# Building a Nanobody Interface on PptA, Step by Step

The target is phenylpyruvate tautomerase PptA from Actinomycetes, a member of the 4-oxalocrotonate tautomerase family.

Target sequence: MSVSLYYTARRTAPLSGPESAAVARVVAARQASFPYEDEESLYVYDPRRAEPGTVLDGSTKMPFDPGRLLPVIAHVLDSVTELRRTLPDAEWHVHMDDLDIEWDGAKGYELPGMRDPDLAAAFAEADREGVEDASDGRATLGP

Starting nanobody, numbered sequentially along the chain: EVQLVESGGGLVQAGGSLRLSCVASGITLEDRLTAWYRQPPGNERDWVATIYRGTRLYADSVKGRFTVSRDNAKNTLYLQMNSLEPEDTATYYCWDFFSQIWGQGTLVTVSS

The predicted pose of the binder on its target:
């Protein structure tokens, strides 16, 4: 069963022209920096189809690959953090399925463990092993 | 409601073995990123081992001595600890990344 990250910003006033341009610049830059062609990046829905009061809405499906899971989560949450800083007067709701992710004014959106250096080192090792076994599913032929 | 409940801690002599269990309810552990952490007395909580799908990862300090495993039928995460050292003395916690839920912990004391 896949897990997705959801992000929504609500405000009664629609985005101004400059605000729309700033959001588009952030989205384009974050999508361009995303490192995986076959995983979902930051995806913001067409704002012209949004319900009244929703100024930004989107979602990202989380990868199952252990070497990609934490990098994708961190990249997308950093992207949503930048979007919230672009629209600071909107009411934001960010969640991963049923888990609400809280805003921290200094750190932005984070999940505990997403940047843990021991976990990061372990996943970097798993990424290297997965690349070495990229010929098929041989990385899963352990015990 | 998600709960993780550790058990199996206790007092053991150096060189001994223990197996810790973590029973989950409210989530199905299969395919989830779950881990063991430990908090030595007076210290920060340290990562020990992770299981995600079929991949098992270990901190350098426990490689070759500890084994993480999961029994999907029992919805239980295990930590087999062999060749225990006094430095392994800690409260051991299981953790599920996707729910962000920790267990209450089980104390392991390794005497010299």
């Amino acid at each position: 069963m896949s897990v997705s990250l959801y992000y929504t910003a609500r405000r009664t006033a629609p985005l101004s022209g400059p605000e729309s341009a700033a959001v588009a610049r952030v989205v384009a830059a974050r999508q361009a920096s995303f490192p995986y062609e076959d995983e979902e990046s930051l995806y913001v829905y067409d704002p012209r189809r949004a319900e009244p009061g929703t100024v930004l809405d989107g979602s990202t499906k989380m990868p199952f690959d252990p070497g990609r899971l934490l990098p994708v989560i961190a990249h997308v949450l950093d992207s949503v953090t930048e979007l919230r800083r672009t629209l600071p007067d909107a009411e934001w709701h960010v969640h991963m399925d049923d888990l609400d992710i809280e805003w921290d004014g200094a750190k932005g959106y984070e999940l505990p463990g997403m940047r843990d250096p021991d976990l990061a080192a372990a996943f970097a090792e798993a990424d290297r092993e997965g690349v070495e076994d990229a010929s098929d599913g041989r990385a899963t032929l352990g015990p | 409601e998600v709960q993780l409940v550790e058990s199996g801690g206790g007092l053991v002599q150096a060189g001994g073995s223990l197996r810790l269990s973590c029973v989950a309810s409210g989530i199905t552990l299969e395919d989830r990123l779950t881990a063991w952490y430990r908090q030595p007395p007076g210290n920060e909580r340290d990562w020990v081992a992770t299981i995600y799908r079929g991949t098992r990862l270990y901190a350098d300090s426990v490689k070759g001595r500890f084994t993480v495993s999961r029994d999907n039928a029992k919805n239980t995460l295990y930590l087999q600890m062999n060749s225990l050292e006094p430095e392994d003395t800690a409260t051991y916690y299981c953790w599920d990344f996707f729910s962000q839920i920790w267990g209450q912990g089980t104390l392991v004391t390794v005497s010299s």

Every structure and every binding effect below was computed, not measured, so each should be read as a prediction.

## Step 1: R56S

The first substitution, R56S, exchanged a long, positively charged side chain in CDR2 for a small, polar one. By the score it was level with the starting design. Neither version gave a dependable modelled complex, so no contact could be assigned to Arg56 or to Ser56, and the structures do not explain the result. The template kept Arg56.

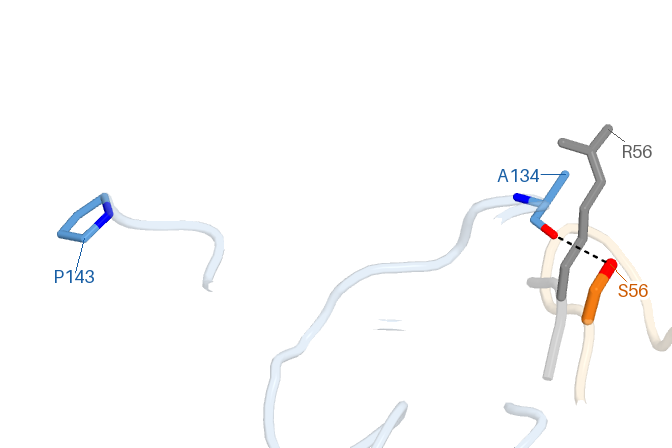
Close-up of R56S, with the old side chain in gray, the new one in orange and target residues Ala134 and Pro143 in blue. In every panel, a dashed line is a polar contact in that particular model; the text goes by what most predictions agree on, which may be fewer bonds.

## Step 2: R32H

R32H placed a smaller, aromatic side chain in CDR1, where arginine had been. The variant ranked higher than the starting design. Arg32 had no interpretable contacts, because the starting complex was not confidently modelled. His32 made only a slight contact with the target's Val3, in a loop. That is too little to account for the gain, which the contacts leave unexplained. His32 was carried forward into the template.

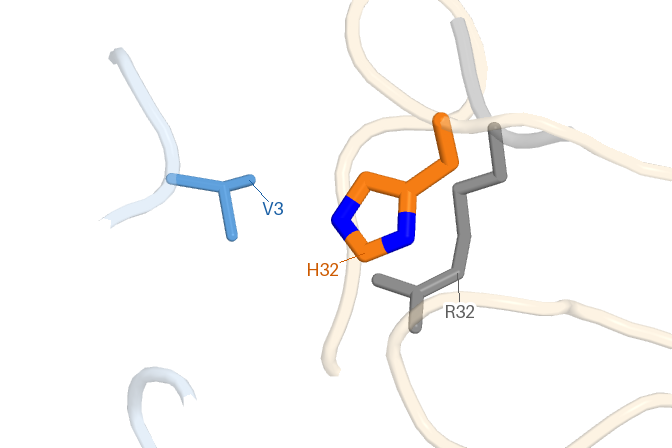
Close-up of R32H beside target residue Val3.

## Step 3: F97E

F97E replaced a large hydrophobic side chain in CDR3 with a negatively charged one. Predicted affinity was about the same as the template's. Phe97 had been packed against the target's Leu70, Ile73 and Leu111. Glu97 kept only light contact with Leu111 and touched Pro112, Gly113 and Leu141 just as lightly, while the binder's Leu33 gained a contact with the target's Leu69. Losing hydrophobic contact would normally be expected to cost something, and the contacts do not show clearly why it did not. Phe97 stayed in the template.

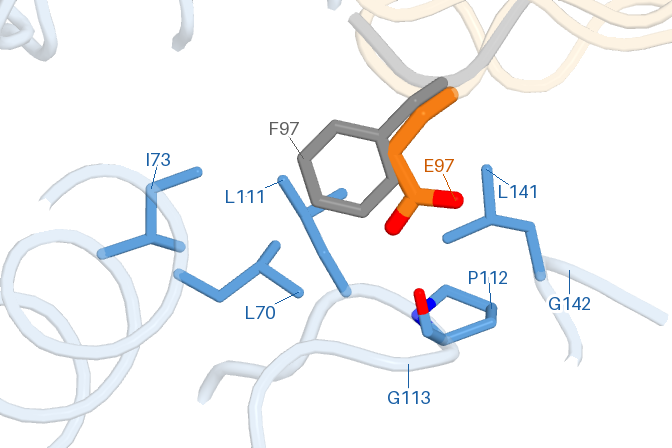
Close-up of F97E with target residues Leu70, Ile73, Leu111, Pro112, Gly113, Leu141 and Gly142.

## Step 4: T50Y

In CDR2, T50Y put a large aromatic side chain in place of a small polar one. It scored above the template. Thr50 had touched the target's Phe123, on a helix; Tyr50 reached both Phe123 and Leu119 on that helix. Elsewhere, binder residues Leu33 and Phe98 gained contacts with the target's Leu69 and Met62, while Tyr52 and Thr55 lost theirs with Phe123. A likely reason for the gain is that the larger aromatic ring covered more of this hydrophobic surface. Tyr50 joined His32 in the template.

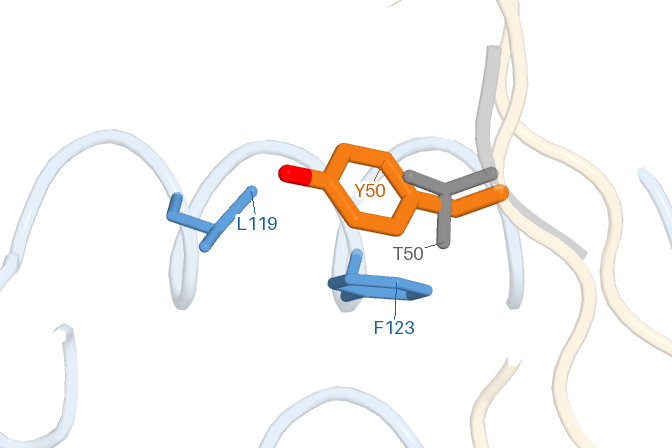
Close-up of T50Y with target residues Leu119 and Phe123.

## Step 5: Y52I

Y52I, also in CDR2, swapped an aromatic side chain bearing a hydroxyl for a purely aliphatic one. It was predicted to destabilize the complex. Tyr52 had hydrogen-bonded to the backbone of the target's Pro63 while lying against Pro66 and Leu69. Ile52 kept Pro66 and gained Phe123, but the hydrogen bond and the Leu69 contact were gone, and the modelled pose shifted. Isoleucine is hydrophobic enough for this surface but has no polar group, which probably explains part of the loss. The template retained Tyr52.

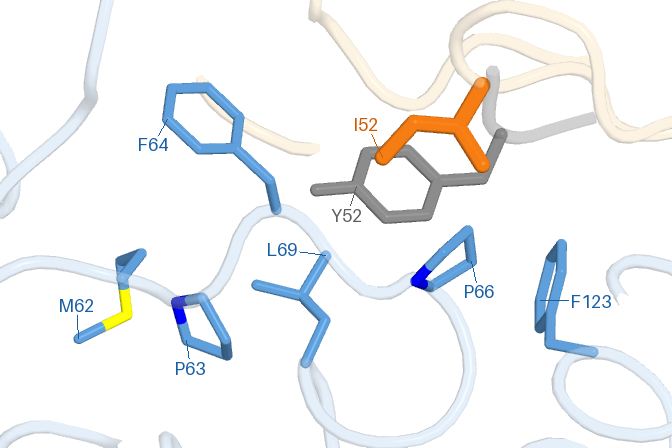
Close-up of Y52I with target residues Met62, Pro63, Phe64, Pro66, Leu69 and Phe123.

## Step 6: F98E

F98E introduced a negative charge in CDR3 where there had been a phenylalanine. It ranked far lower than the template. Phe98 had been surrounded by the target's Val3, Met62, Leu69 and Met96, all hydrophobic. With Glu98 the model no longer settled on a reliable complex, so the new side chain's contacts could not be read. The probable reason is that a charged group is poorly suited to so hydrophobic a setting. Phe98 remained.

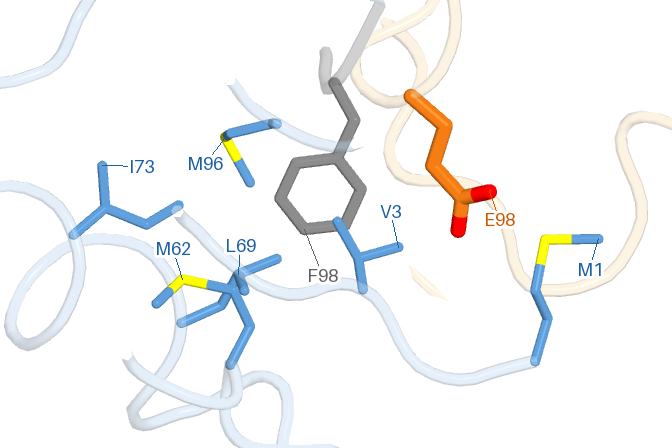
Close-up of F98E with target residues Met1, Val3, Met62, Leu69, Ile73 and Met96.

## Step 7: Q100I

The next CDR3 substitution, Q100I, traded a polar amide side chain for a branched hydrophobic one. By the score it was greatly inferior to the template. Gln100 had contacted the target's Leu99 and Pro112, while the Ile100 variant gave no trustworthy modelled complex. Since both of those neighbors are hydrophobic, the old contacts do not explain why isoleucine should fare so badly. Gln100 was kept.

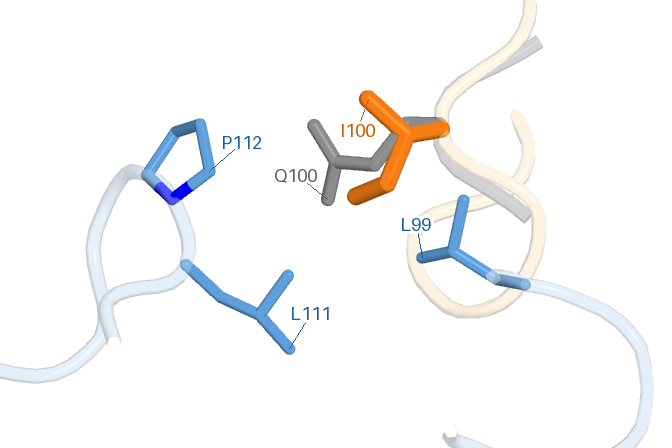
Close-up of Q100I, the variant laid onto the earlier design's pose, with target residues Leu99, Leu111 and Pro112.

## Step 8: Y52A

Y52A cut the CDR2 tyrosine back to a methyl group. Predicted affinity was much lower. Tyr52 had supplied the hydrogen bond to the backbone of the target's Pro63 and the contacts with Pro66 and Leu69; with Ala52, the complex was no longer modelled with confidence. Alanine offers neither the ring nor the hydroxyl, so losing both is a reasonable explanation. Tyr52 stayed in place.

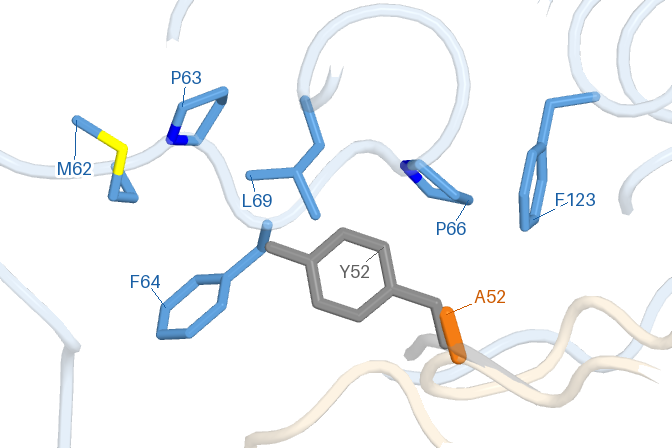
Close-up of Y52A with target residues Met62, Pro63, Phe64, Pro66, Leu69 and Phe123.

## Step 9: Q100Y

Q100Y returned to position 100 in CDR3, this time with a large aromatic side chain that keeps a polar group. It too scored far below the template. The contacts of Gln100 with the target's Leu99 and Pro112 had no readable counterpart, because the Tyr100 complex was not reliably modelled. Tyrosine and isoleucine are both bulkier in shape than glutamine, so crowding is possible, but the contacts do not establish it. The template still carried Gln100.

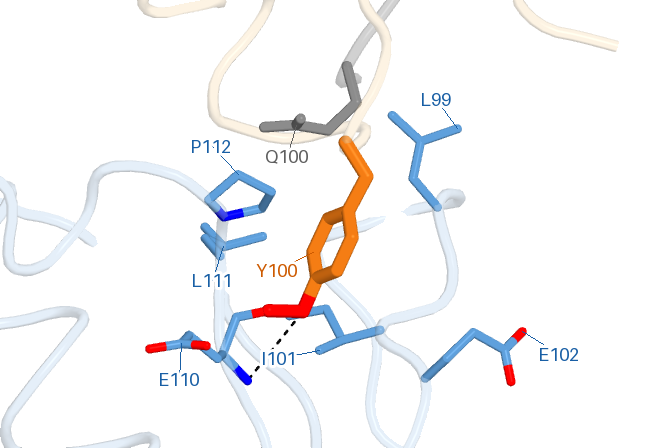
Close-up of Q100Y with target residues Leu99, Ile101, Glu102, Glu110, Leu111 and Pro112.

## Step 10: L57V

L57V made a small change in CDR2, from one hydrophobic side chain to a slightly smaller one. It was superior to the template by the score. Leu57 and Val57 both lay against the target's Ala122 and Phe123, so the direct contacts were unchanged. Around them, the binder's Tyr52 and Thr55 gained contact with Phe123 and Phe97 gained Gly113, while Thr55 lost a hydrogen bond to the target's Asp127. The smaller side chain may have let its neighbors settle closer. Val57 joined His32 and Tyr50 in the template.

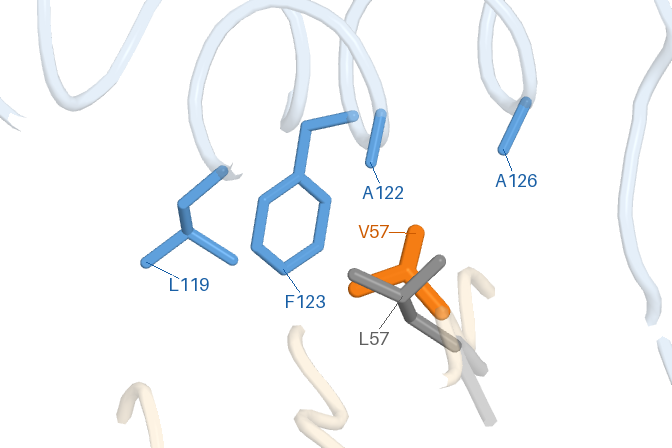
Close-up of L57V with target residues Leu119, Ala122, Phe123 and Ala126.

## Step 11: Y50M/I51T/R53K

Y50M/I51T/R53K altered three CDR2 positions together. The triple variant was predicted to destabilize the complex severely. Met50 kept Tyr50's contacts with the target's Leu119 and Phe123. Thr51 grazed Asp136, where Ile51 had no steady contact. Lys53 still touched Phe64 but lost the hydrogen bond that Arg53 had made to the backbone of Met1. The pose also shifted, costing the binder's Tyr52 its contact with Phe64 and Phe97 its contacts with Gly113 and Met114. The lost hydrogen bond may have contributed, but the three changes cannot be separated. None was kept.

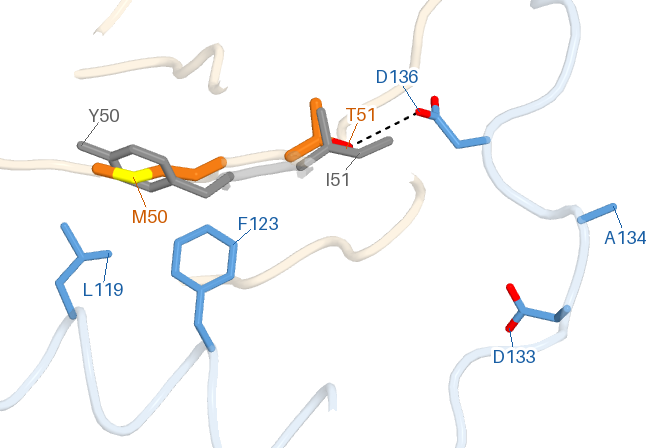
Close-up of Y50M and I51T with target residues Leu119, Phe123, Asp133, Ala134 and Asp136.

## Step 12: Y50T

Y50T restored the original threonine in CDR2, now alongside His32 and Val57. It ranked level with the template. Thr50 held the same two target residues as Tyr50, Leu119 and Phe123, and the binder's Gln100 gained a hydrogen bond to the backbone of Pro112. The shared contacts fit the even result, and suggest that the value of tyrosine here depends on the rest of the interface. Tyr50 was retained.

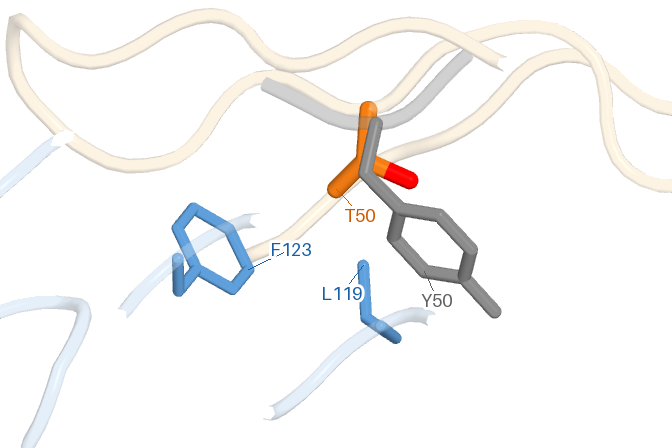
Close-up of Y50T with target residues Leu119 and Phe123.

## Step 13: Y52A

Y52A was tried again in CDR2, now with Val57 present. Once more the predicted affinity was far lower. In this template Tyr52 reached further, touching the target's Phe64, Pro66, Leu69 and Phe123 as well as hydrogen-bonding to the backbone of Pro63. Ala52 kept only Pro66. The pose shifted: the binder's Trp95 gained Pro112 and Phe97 gained Met96, but Phe97 lost Gly113 and Met114. Alanine is probably too small to replace what the tyrosine covered. Tyr52 stayed.

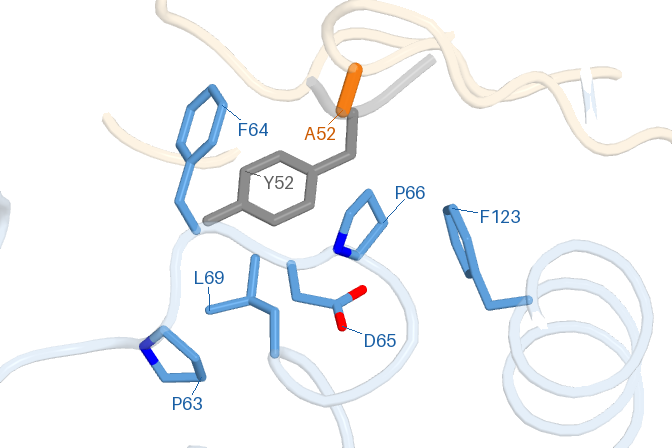
Close-up of Y52A in the later template with target residues Pro63, Phe64, Asp65, Pro66, Leu69 and Phe123.

## Step 14: Y52N

Y52N gave the same CDR2 position a small side chain that is still polar. The variant scored below the template, though not as far below as alanine had. Of Tyr52's contacts, Asn52 kept only the one with the target's Pro66; the hydrogen bond to the backbone of Pro63 was absent. The pose shifted, and the binder's Phe97 again lost Gly113 and Met114. Polarity without an aromatic ring was apparently not enough. Tyr52 held its place.

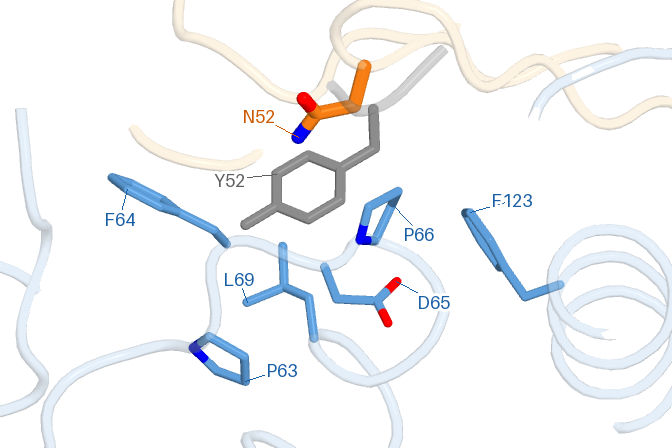
Close-up of Y52N with target residues Pro63, Phe64, Asp65, Pro66, Leu69 and Phe123.

## Step 15: Y50W/R56K/F97E

Y50W/R56K/F97E combined two CDR2 substitutions with one in CDR3. Together they were predicted to stabilize the complex strongly, ranking far above the template. Trp50 kept the target's Leu119 and Phe123 and added Pro112. Lys56 preserved Arg56's slight contact with Ala126. Glu97 kept Leu111 but gave up Leu70, Ile73, Gly113 and Met114.

The pose shifted as well. The binder's Asp31 gained a hydrogen bond to the backbone of Met1 and Leu33 gained Leu70, while Gln100 lost Leu99 and Pro112, and Asp46 came near the like-charged Asp116. Tryptophan's larger aromatic surface may have helped, but no variant isolated it, so the gain belongs to the set. All three were carried forward, alongside His32 and Val57.

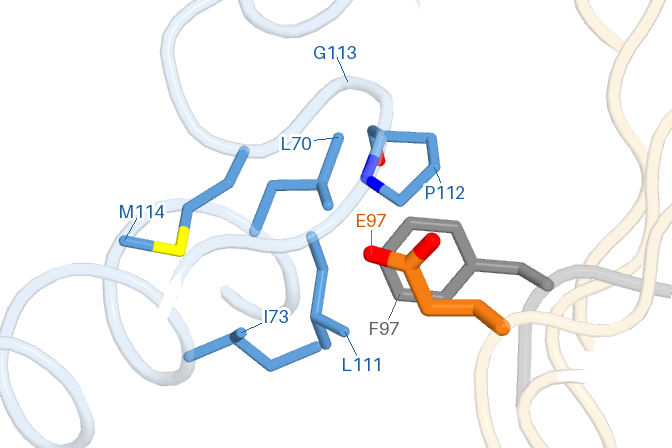
Close-up of F97E from the triple substitution with target residues Leu70, Ile73, Leu111, Pro112, Gly113 and Met114.

## Step 16: Y52D

Y52D put a small, negatively charged side chain at the CDR2 tyrosine position. It was far inferior to the template by the score. Asp52 still touched the target's Pro66 and Phe123, but lost Phe64, Leu69 and the hydrogen bond to the backbone of Pro63. The binder's Arg53 gained a hydrogen bond to the backbone of Phe64, while Asp31 lost its hydrogen bond to Met1 and Ser99 its contact with Asp97. A small, charged group is likely a poor match for this mostly hydrophobic surface. Tyr52 was kept.

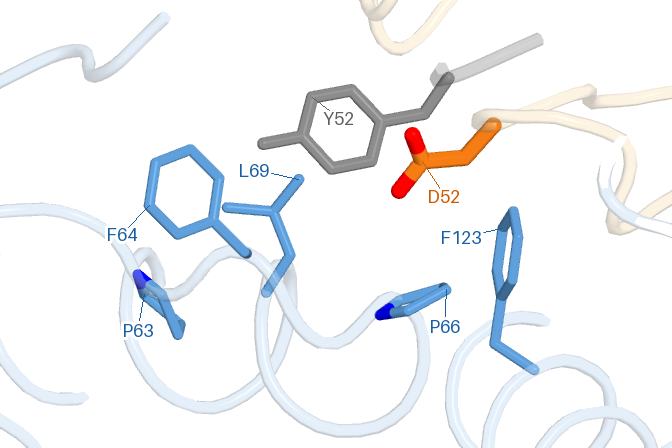
Close-up of Y52D with target residues Pro63, Phe64, Pro66, Leu69 and Phe123.

The best design overall was therefore the product of step 15, which carries R32H, T50W, R56K, L57V and F97E relative to the start and ranked far higher by the score.

Final nanobody: EVQLVESGGGLVQAGGSLRLSCVASGITLEDHLTAWYRQPPGNERDWVAWIYRGTKVYADSVKGRFTVSRDNAKNTLYLQMNSLEPEDTATYYCWDEFSQIWGQGTLVTVSS

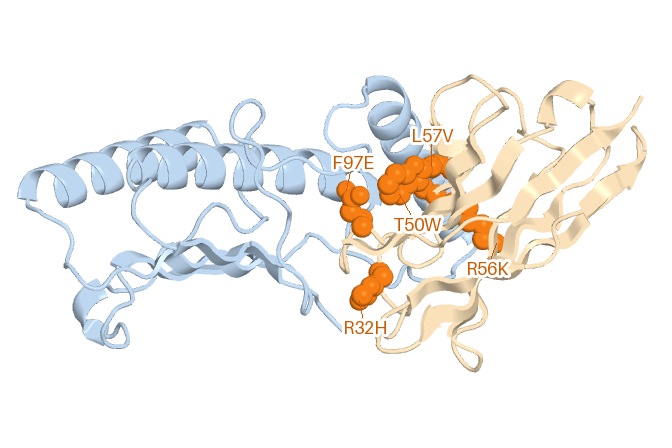
The whole final complex, with the target in pale blue, the binder in pale orange and the side chains that differ from the start as orange spheres.

## What this target wants from a binder

The predictions favor a binder that covers the target's hydrophobic surface with aromatic side chains and adds a few well-placed polar contacts.

Position 52 is the clearest case. Tyrosine combines a broad ring, set against Phe64, Pro66, Leu69 and Phe123, with a hydrogen bond to the backbone of Pro63. Isoleucine, alanine, asparagine and aspartate each lacked part of that combination, and all ranked lower. Position 98 favors phenylalanine among Val3, Leu69 and Met96; the one alternative tried, glutamate, was predicted to be very harmful.

Position 50 faces Leu119 and Phe123 and accepts some variety. Tyrosine outranked threonine in one template and matched it in another, and tryptophan was seen only within the favorable triple. Position 57 favors a compact hydrophobic residue, with valine ahead of leucine against Ala122 and Phe123.

Glutamine is best left at position 100, since isoleucine and tyrosine both fared badly, for reasons the contacts do not reveal. Position 97 tolerates glutamate: alone it was neutral, and its share in the later gain is unknown. Position 56 appears permissive, with only slight contact, and histidine at 32 was favored without a clear structural reason.

The main things to avoid are acidic side chains at positions 52 and 98, and trimming Tyr52. Asp46, close to the target's Asp116, is a possible weakness that was never tested.